The target is the Bet v I/Major latex protein domain-containing protein from Pentapetalae.

Target sequence: MGVFTYETEVVTKIPAAKLFNAVILDGDTLLPKIIPQAIKNVELIEGDGGPGSIKKITFGEGYQFKYVKHKVEAVDKENLSYSYSVIEGDALMNNALEKIVYETKVSPSPSGVGSICKSTSKYYTIGEFEIKEEQIKAGKDKSSALYKAIEAYLLANPDAY

Starting binder, a nanobody (VHH): QVQLVESGGGLVQAGGSLRLSCAASGRLYSNNIMGWFRQAPGKEREFVAVVFLSNGRTDYAHSVKGRFTISRDNAKNTVYLQMNSLKPEDTAVYYCAVDKFPFFPFFYDYWGQGTQVTVSS

Every structure and every judgement of binding below came from computation, not from an experiment. Residues are numbered sequentially along each chain shown.

## F101G

This variant replaced the phenylalanine at binder position 101, in CDR3, with glycine. Binding of the binder after F101G was predicted to be better than that of the starting design, so G101 was carried forward.

F101 had been a busy residue. Its ring packed on Y6, I131, Q135, A138, G139 and K142 of the target, and its backbone hydrogen-bonded to K142. G101 kept only a backbone hydrogen bond, now to Q135. Nearby, the binder's N31 gained a backbone hydrogen bond to Q64, D99 packed on Q64 and P102 reached M93, while F103 let go of M93 and F129. The lost packing would not suggest a gain. Perhaps the small glycine let the rest of the loop settle better, but the contacts don't prove it.

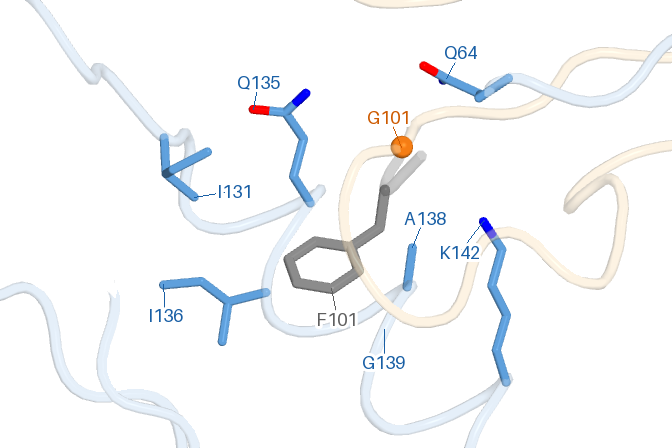
Close-up of F101G, with the old side chain in gray, the new one in orange and target residues including Q135, A138, G139 and K142 in blue. Throughout, dashed lines are the polar contacts of just the one model drawn; some don't hold up in repeat predictions, and the text doesn't count them.

## Y29F + I33F + G101F

Two replacements fell in CDR1, at 29 and 33, and the third restored phenylalanine at 101 in CDR3. Bottom line on Y29F + I33F + G101F: predicted binding was about level with the working design, which stayed as it was.

Y29 had packed on K132, E134 and Q135 and hydrogen-bonded to E134. F29 kept the packing but, having no hydroxyl, lost the hydrogen bond. At 33, contact with Y63 was traded for contact with F65, and Q64 was kept. F101 recovered most of its old packing, along with its backbone hydrogen bond to K142. The whole pose also shifted, and V50 lost its contact with G62. Gains and losses may have roughly cancelled, but three changes at once can't be told apart.

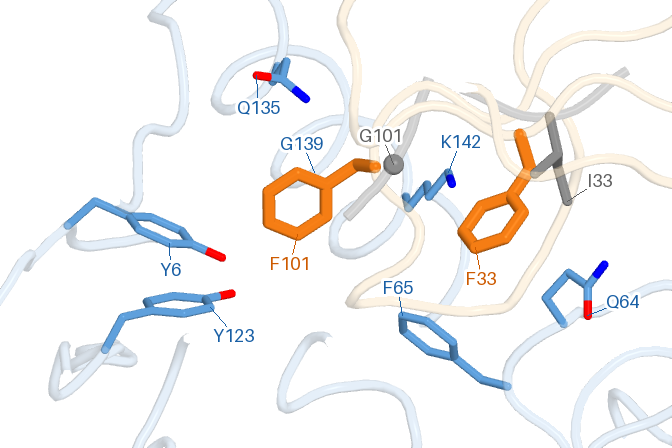
Close-up of G101F and I33F, with target residues including Y6, Q64, F65, Q135 and K142.

## F103W

Here one aromatic residue in CDR3 replaced another. Binding verdict, F103W in the binder: predicted to be much worse. The working design kept F103.

F103 had packed on F4, Y6, Y123, I131, Q135 and I136, a largely greasy patch of the target. For W103 the model gave no pose that could be trusted, so there are no new contacts to compare. Tryptophan is bulkier than phenylalanine, and the loop as it stood, with G101 close by, may not have made room for it. That is a guess about this one setting, not a rule about tryptophan.

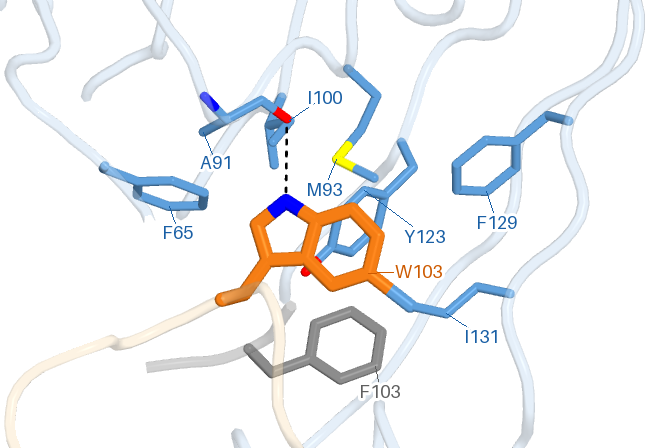
Close-up of F103W, with target residues including F65, A91, M93, Y123, F129 and I131.

## K100L + F103W

The same tryptophan was now paired with a second CDR3 replacement, lysine to leucine at 100. Binding of the binder after K100L + F103W was predicted to be far worse than that of the working design, which was left unchanged.

K100 had formed a salt bridge with the target's E134 and a backbone hydrogen bond to Q135. L100 kept the backbone bond and packed on A138, but an uncharged side chain can't pair with E134. This time W103 did have a modelled place, against Y123, F129, I131 and Q135. Losing the salt bridge probably did not help. Still, F103W had already done badly alone, so the share owed to K100L stays open.

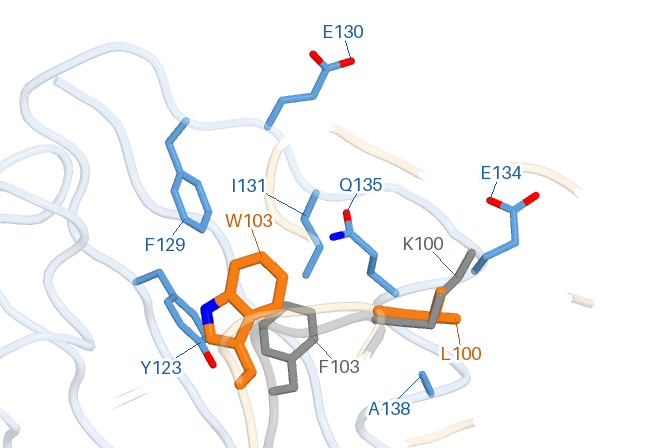
Close-up of F103W and K100L, with target residues including Y123, F129, I131, E134 and A138.

## K100D + P102R + D109Q

All three replacements were in CDR3, and all three altered charge. Bottom line on K100D + P102R + D109Q: much poorer predicted binding, and none of the three was kept.

In the working design K100 paired with E134, D109 paired with K142, and P102 packed on M93, I131 and Q135. K100D would set a negative charge facing the negative E134, and D109Q removes the charge that answered K142. Both changes run against the target's own charges, which is a likely part of the trouble. The model found no reliable position for any of the new side chains, so the three effects can't be separated.

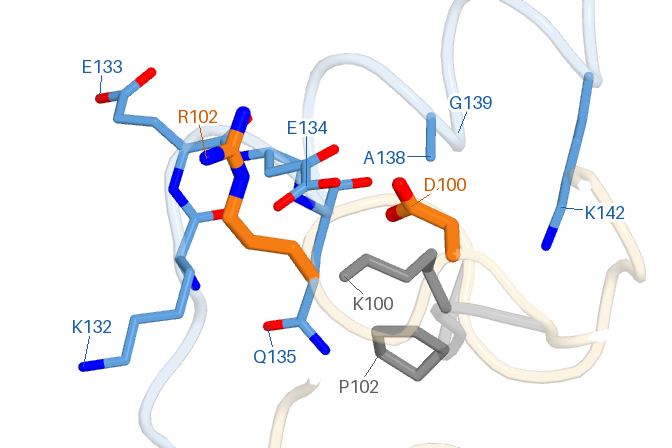
Close-up of P102R and K100D, the variant laid onto the earlier design's pose, with target residues including E134, Q135, A138 and K142.

## K100R + P105D + Y108K

Again three CDR3 positions changed together. Binding verdict, K100R + P105D + Y108K in the binder: predicted to be much worse, and the working design stood.

P105 had packed on Q64 and F65. Y108 had packed on G62 and Y63, with its side chain hydrogen-bonded to the backbone of G62. K100 held its salt bridge with E134. Arginine keeps the positive charge at 100, so the other two replacements, which put charged side chains where proline and tyrosine had packed, look like likelier culprits. That is only a suspicion, since the variant had no trustworthy pose.

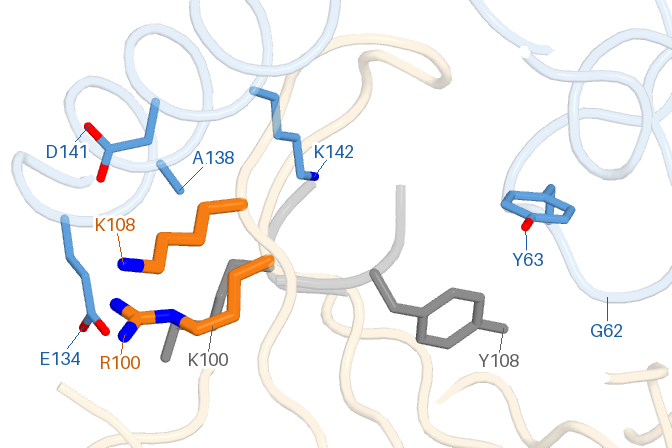
Close-up of K100R and Y108K, the variant laid onto the earlier design's pose, with target residues including G62, Y63, E134 and K142.

## Y29N

This was a single replacement in CDR1, tyrosine to asparagine. Binding of the binder after Y29N was predicted to be far worse than that of the working design, so Y29 stayed.

Y29 had packed on K132, E134 and Q135 and hydrogen-bonded to E134. N29 made only light contact with K132 and Q135. Asparagine is smaller and has no aromatic ring, so lost packing is the visible candidate. Whether it accounts for so large a drop is less certain, because the earlier Y29F variant showed only that the hydroxyl could go in company with other changes.

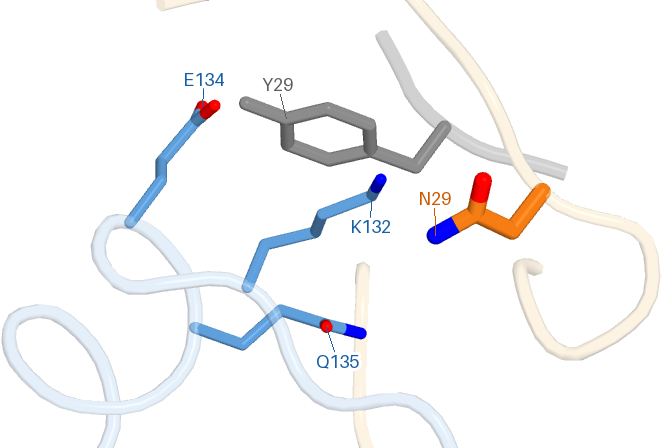
Close-up of Y29N, with target residues K132, E134 and Q135.

## I33S + G101F + F103W

This variant put serine at 33 in CDR1, brought phenylalanine back at 101 and tried tryptophan at 103 once more. Bottom line on I33S + G101F + F103W: improved predicted binding. All three replacements entered the working design.

W103 now packed on F65, A91, M93, Y123, F129 and I131, and its side chain hydrogen-bonded to the backbone of A91. F101 packed on I131, Q135, A138 and G139. S33 had only slight contact with Q64, where I33 had packed on Y63 and Q64. A large aromatic ring with one polar group suits a mostly greasy pocket that offers a backbone partner. Yet F103W alone had failed, so its companions seem to have mattered, and the contacts don't say which one.

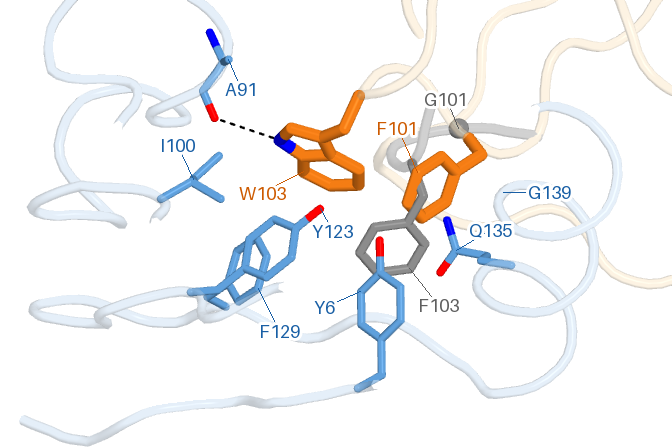
Close-up of F103W and G101F, with target residues including Y6, A91, Y123, F129 and Q135.

## W103T

The new tryptophan was then replaced with threonine, and nothing else changed. Binding verdict, W103T in the binder: predicted to be much worse. W103 was retained.

T103 lost the entire set of contacts around F65, A91, M93, Y123, F129 and I131, including the hydrogen bond to the backbone of A91. It made only faint contact with G139 and K142 instead. The loop loosened elsewhere too, as P105 left Y63 and F106 left K142 and A145. Threonine is probably too small to fill the space that the aromatic ring had occupied.

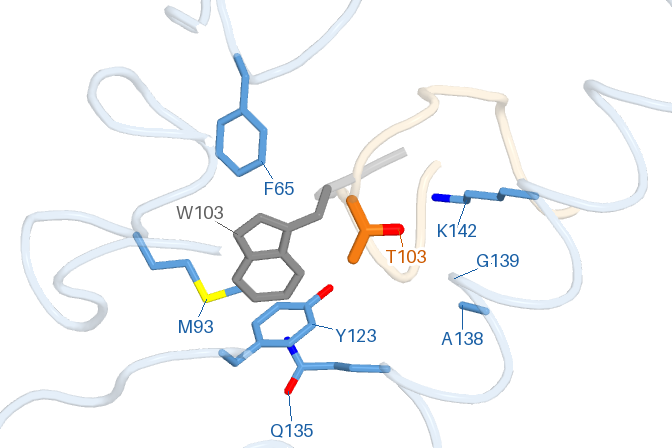
Close-up of W103T, with target residues including F65, M93, Y123, G139 and K142.

## F52L + W103F + F106G

Each of these replacements shrank an aromatic side chain, one in CDR2 and two in CDR3. Binding of the binder after F52L + W103F + F106G was predicted to be far worse than that of the working design, which did not change.

L52 kept Q64 but lost Y63. F103 still packed on M93, Y123, F129 and I131 and added I100, but lost F65 and A91 along with the hydrogen bond. F106 had packed on I35, K142, A145 and L146, with a backbone hydrogen bond to Y63. G106 only grazed A38. Glycine has no side chain to pack, so F106G may have cost a good deal, though this variant alone can't show it.

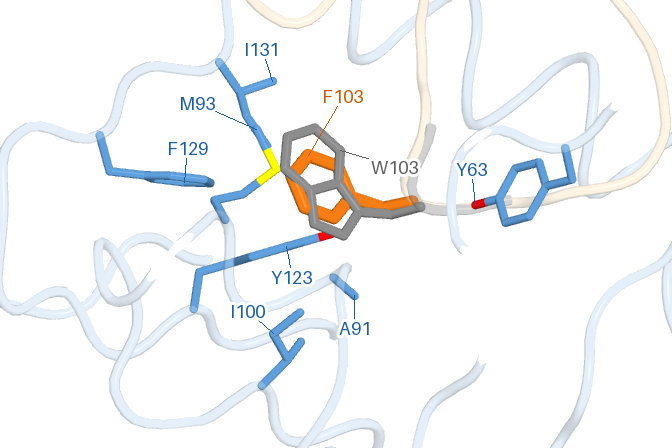
Close-up of W103F, with target residues including A91, M93, I100, Y123, F129 and I131.

## F52L + W103F

The same pair was tested with F106 left in place. Bottom line on F52L + W103F: poorer predicted binding, so both original residues stayed.

L52 again held Q64 and lost Y63. F103 packed on F65, A91, M93, Y123 and F129, but gave up I131 and the hydrogen bond to the backbone of A91. Phenylalanine is smaller than tryptophan and has no polar group, which may explain part of the loss. The pair lost less ground than the previous trio did, and the extra change there was F106G. That comparison suggests F106 matters in its own right.

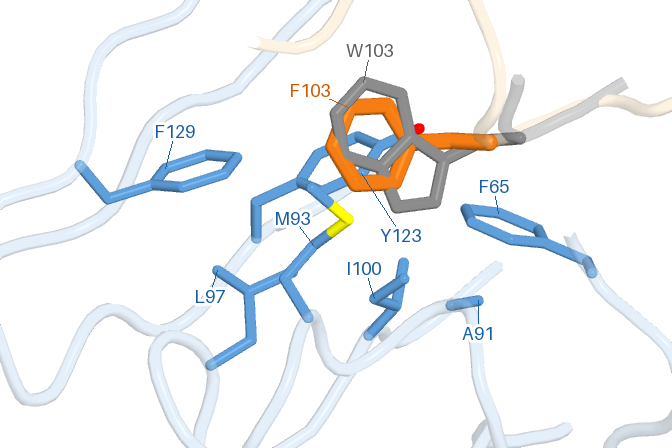
Close-up of W103F, with target residues including F65, A91, M93, Y123 and F129.

## R57K + P105I

One replacement was in CDR2, at 57, and the other in CDR3, at 105. Binding verdict, R57K + P105I in the binder: predicted to be worse. Neither was adopted.

R57 had hydrogen-bonded through its side chain to the backbone of Q64 and formed a salt bridge with D90. K57 carries the same charge but held no steady contact with the target. I105 kept F59 and Y63 and even added F65, so its contacts give no obvious reason for the decline. The loss at 57 is the more visible one, but the two changes were never tested apart.

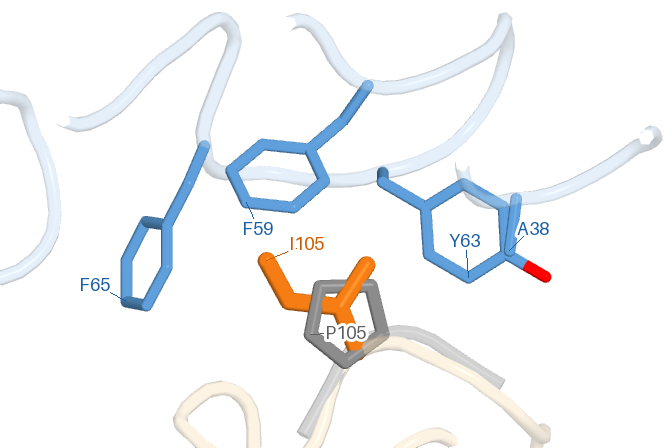
Close-up of P105I, with target residues A38, F59, Y63 and F65.

## Y29S + F52S

Serine replaced an aromatic residue in both CDR1 and CDR2. Binding of the binder after Y29S + F52S was predicted to be on par with that of the working design, which was kept.

S29 only lightly touched K132, E134 and Q135, and the hydrogen bond to E134 was gone. S52 gave up Y63 but hydrogen-bonded to Q64, a polar partner for a polar side chain. S33 also came to pack on Q64. These small gains may have offset the losses. Set beside Y29N, the result warns that the need for a large residue at 29 may depend on the rest of the design.

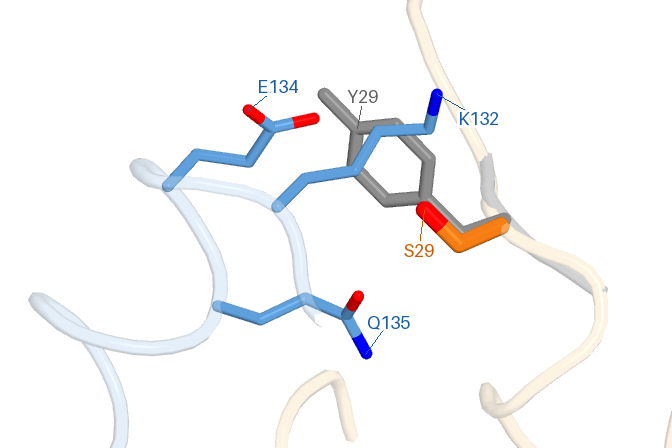
Close-up of Y29S, with target residues K132, E134 and Q135.

## F52N + F107G

This variant put asparagine at 52 in CDR2 and glycine at 107 in CDR3. Bottom line on F52N + F107G: poorer predicted binding, and the working design was unchanged.

N52 hydrogen-bonded to Q64 and packed on it, much as S52 had. F107 had packed on K142 and A145. G107 lost that packing, though its backbone hydrogen-bonded to both Y63 and K142. Next to it, F106 lost its own backbone bond to Y63 and its contact with K142. Since S52 had been tolerated with similar contacts, the missing ring at 107 is the likelier cause, but not a proven one.

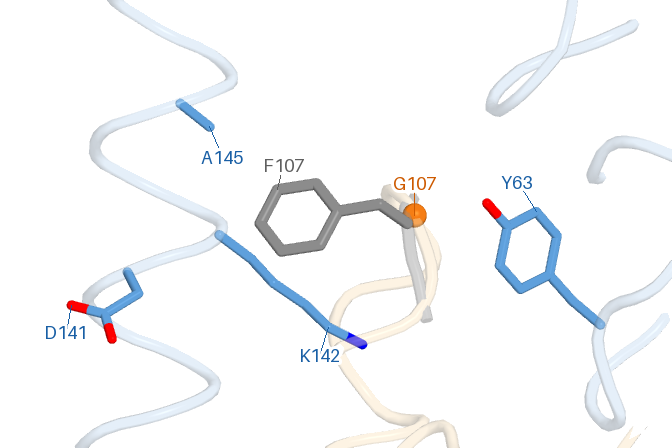
Close-up of F107G, with target residues Y63, D141, K142 and A145.

## D109Y

This single replacement, near the end of CDR3, exchanged an acid for an aromatic residue. Binding verdict, D109Y in the binder: predicted to be much worse. D109 remained.

D109 had formed a salt bridge with the target's K142. Tyrosine is bulkier and is normally uncharged, so it can't replace that pairing, and this probably contributed to the loss. The model gave no dependable position for Y109, so nothing more can be read from its contacts.

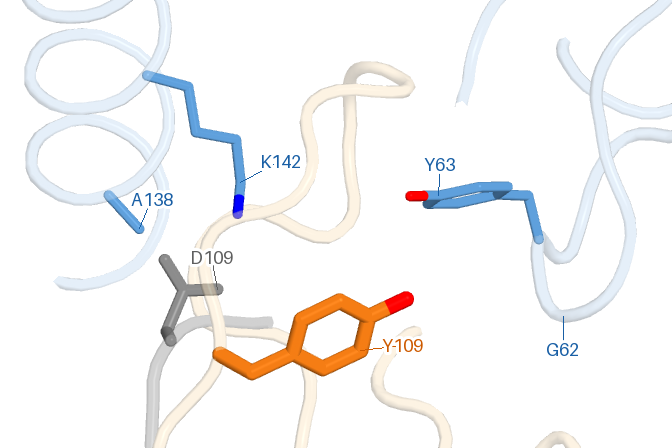
Close-up of D109Y, the variant laid onto the earlier design's pose, with target residues G62, Y63, A138 and K142.

## V50N + D99Q + K100L

One replacement was in CDR2, and two neighboring ones in CDR3 removed charges. Binding of the binder after V50N + D99Q + K100L was predicted to be far worse than that of the working design, and none was carried forward.

D99 had paired with K142 and K100 with E134. Q99 made only slight contact with Q64. L100 packed on E134 and A138 and kept the backbone hydrogen bond to Q135, but not the salt bridge. Position 50 changed little, touching G62 lightly before and G62 and Q64 lightly after. The loss of two salt bridges is the most plausible reason, though their separate costs are unknown.

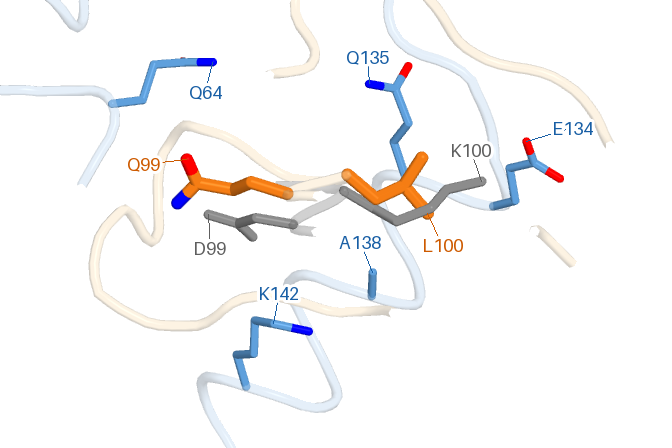
Close-up of K100L and D99Q, with target residues including Q64, E134, A138 and K142.

## P102D

Proline 102, in CDR3, was replaced with aspartate. Bottom line on P102D: much poorer predicted binding, so P102 stayed.

P102 had packed on Q64 and F65. D102 moved to A138, G139 and K142 and formed a salt bridge with K142. On paper that looks attractive, a negative charge meeting a positive one. But Y29 lost its packing on K132 and Q135, and K100 lost its backbone hydrogen bond to Q135. The new salt bridge may have come at the expense of contacts that were worth more.

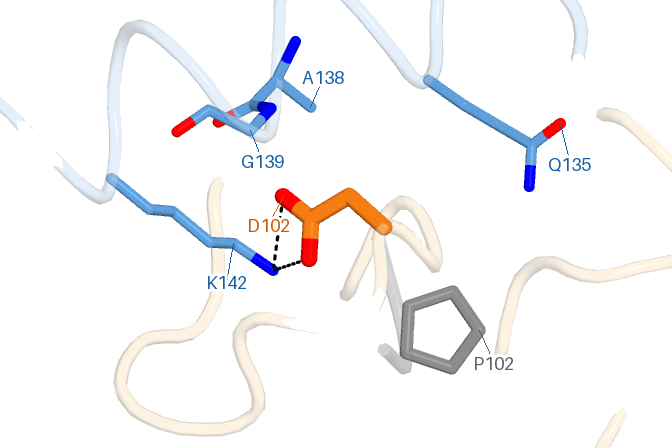
Close-up of P102D, the old binder laid onto the new pose, with target residues Q135, A138, G139 and K142.

## F104Y + Y108W

Two aromatic residues in CDR3 were exchanged for other aromatics. Binding verdict, F104Y + Y108W in the binder: predicted to be improved, and both replacements joined the working design.

F104 had packed on K142, S143 and L146. Y104 gave up L146, gained G139, hydrogen-bonded to the target's Y6 and added a backbone hydrogen bond to K142. W108 lost the side-chain hydrogen bond to the backbone of G62 but packed on Y63. The added hydroxyl at 104 is a reasonable explanation, since it kept an aromatic ring and gained a polar partner. The two changes came together, so neither can claim the credit.

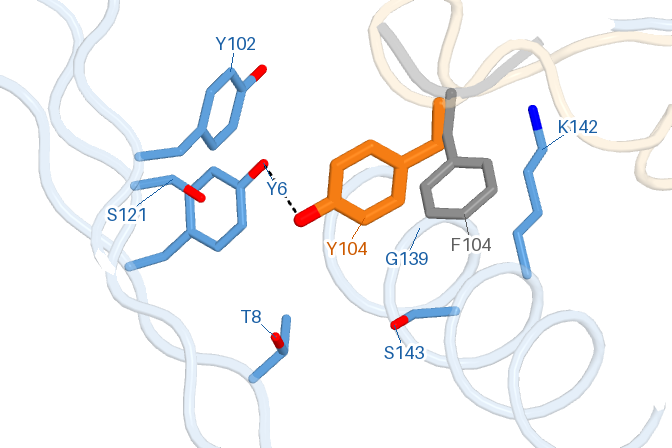
Close-up of F104Y, with target residues including Y6, G139, K142 and S143.

## The best design

The last working design was the best overall, and its predicted binding was far better than that of the starting nanobody. It differed by I33S, F103W, F104Y and Y108W, with F101 back to its original identity.

Final design: QVQLVESGGGLVQAGGSLRLSCAASGRLYSNNSMGWFRQAPGKEREFVAVVFLSNGRTDYAHSVKGRFTISRDNAKNTVYLQMNSLKPEDTAVYYCAVDKFPWYPFFWDYWGQGTQVTVSS

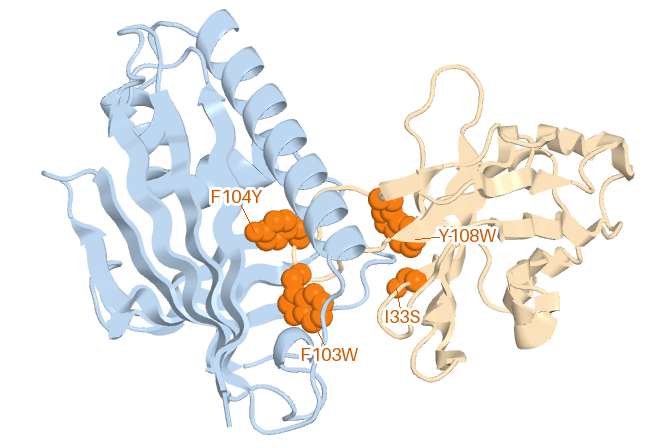
The whole final complex, with the target in pale blue, the binder in pale orange and the side chains that differ from the start as orange spheres.

## What this target wants from a binder

CDR3 carries most of the modelled interface. The predictions favor a large aromatic at 103, in the pocket lined by F65, A91, M93, Y123, F129 and I131. Tryptophan did best there, but only alongside S33 and F101, and threonine was a poor substitute. Aromatics also seem to belong at 106 and 107, where glycine appeared only in losing combinations. Tyrosine at 104 and tryptophan at 108 are favored as a pair.

Charge should answer charge. The predictions favor an acid at 109 facing K142 and, less certainly, an acid at 99 and lysine at 100 facing E134. Every change at 99 or 100 came with others. Proline at 102 is best left alone, since aspartate there did badly despite its new salt bridge.

Other positions call for caution. Both glycine and phenylalanine appeared at 101 in working designs. Serine was tolerated at 29 and 52 together, although asparagine at 29 did badly in an earlier design. Arginine at 57 and proline at 105 are the safer choices, but their replacements were never tested alone. What the predictions most clearly advise against is shrinking the ring at 103 or removing the acid at 109.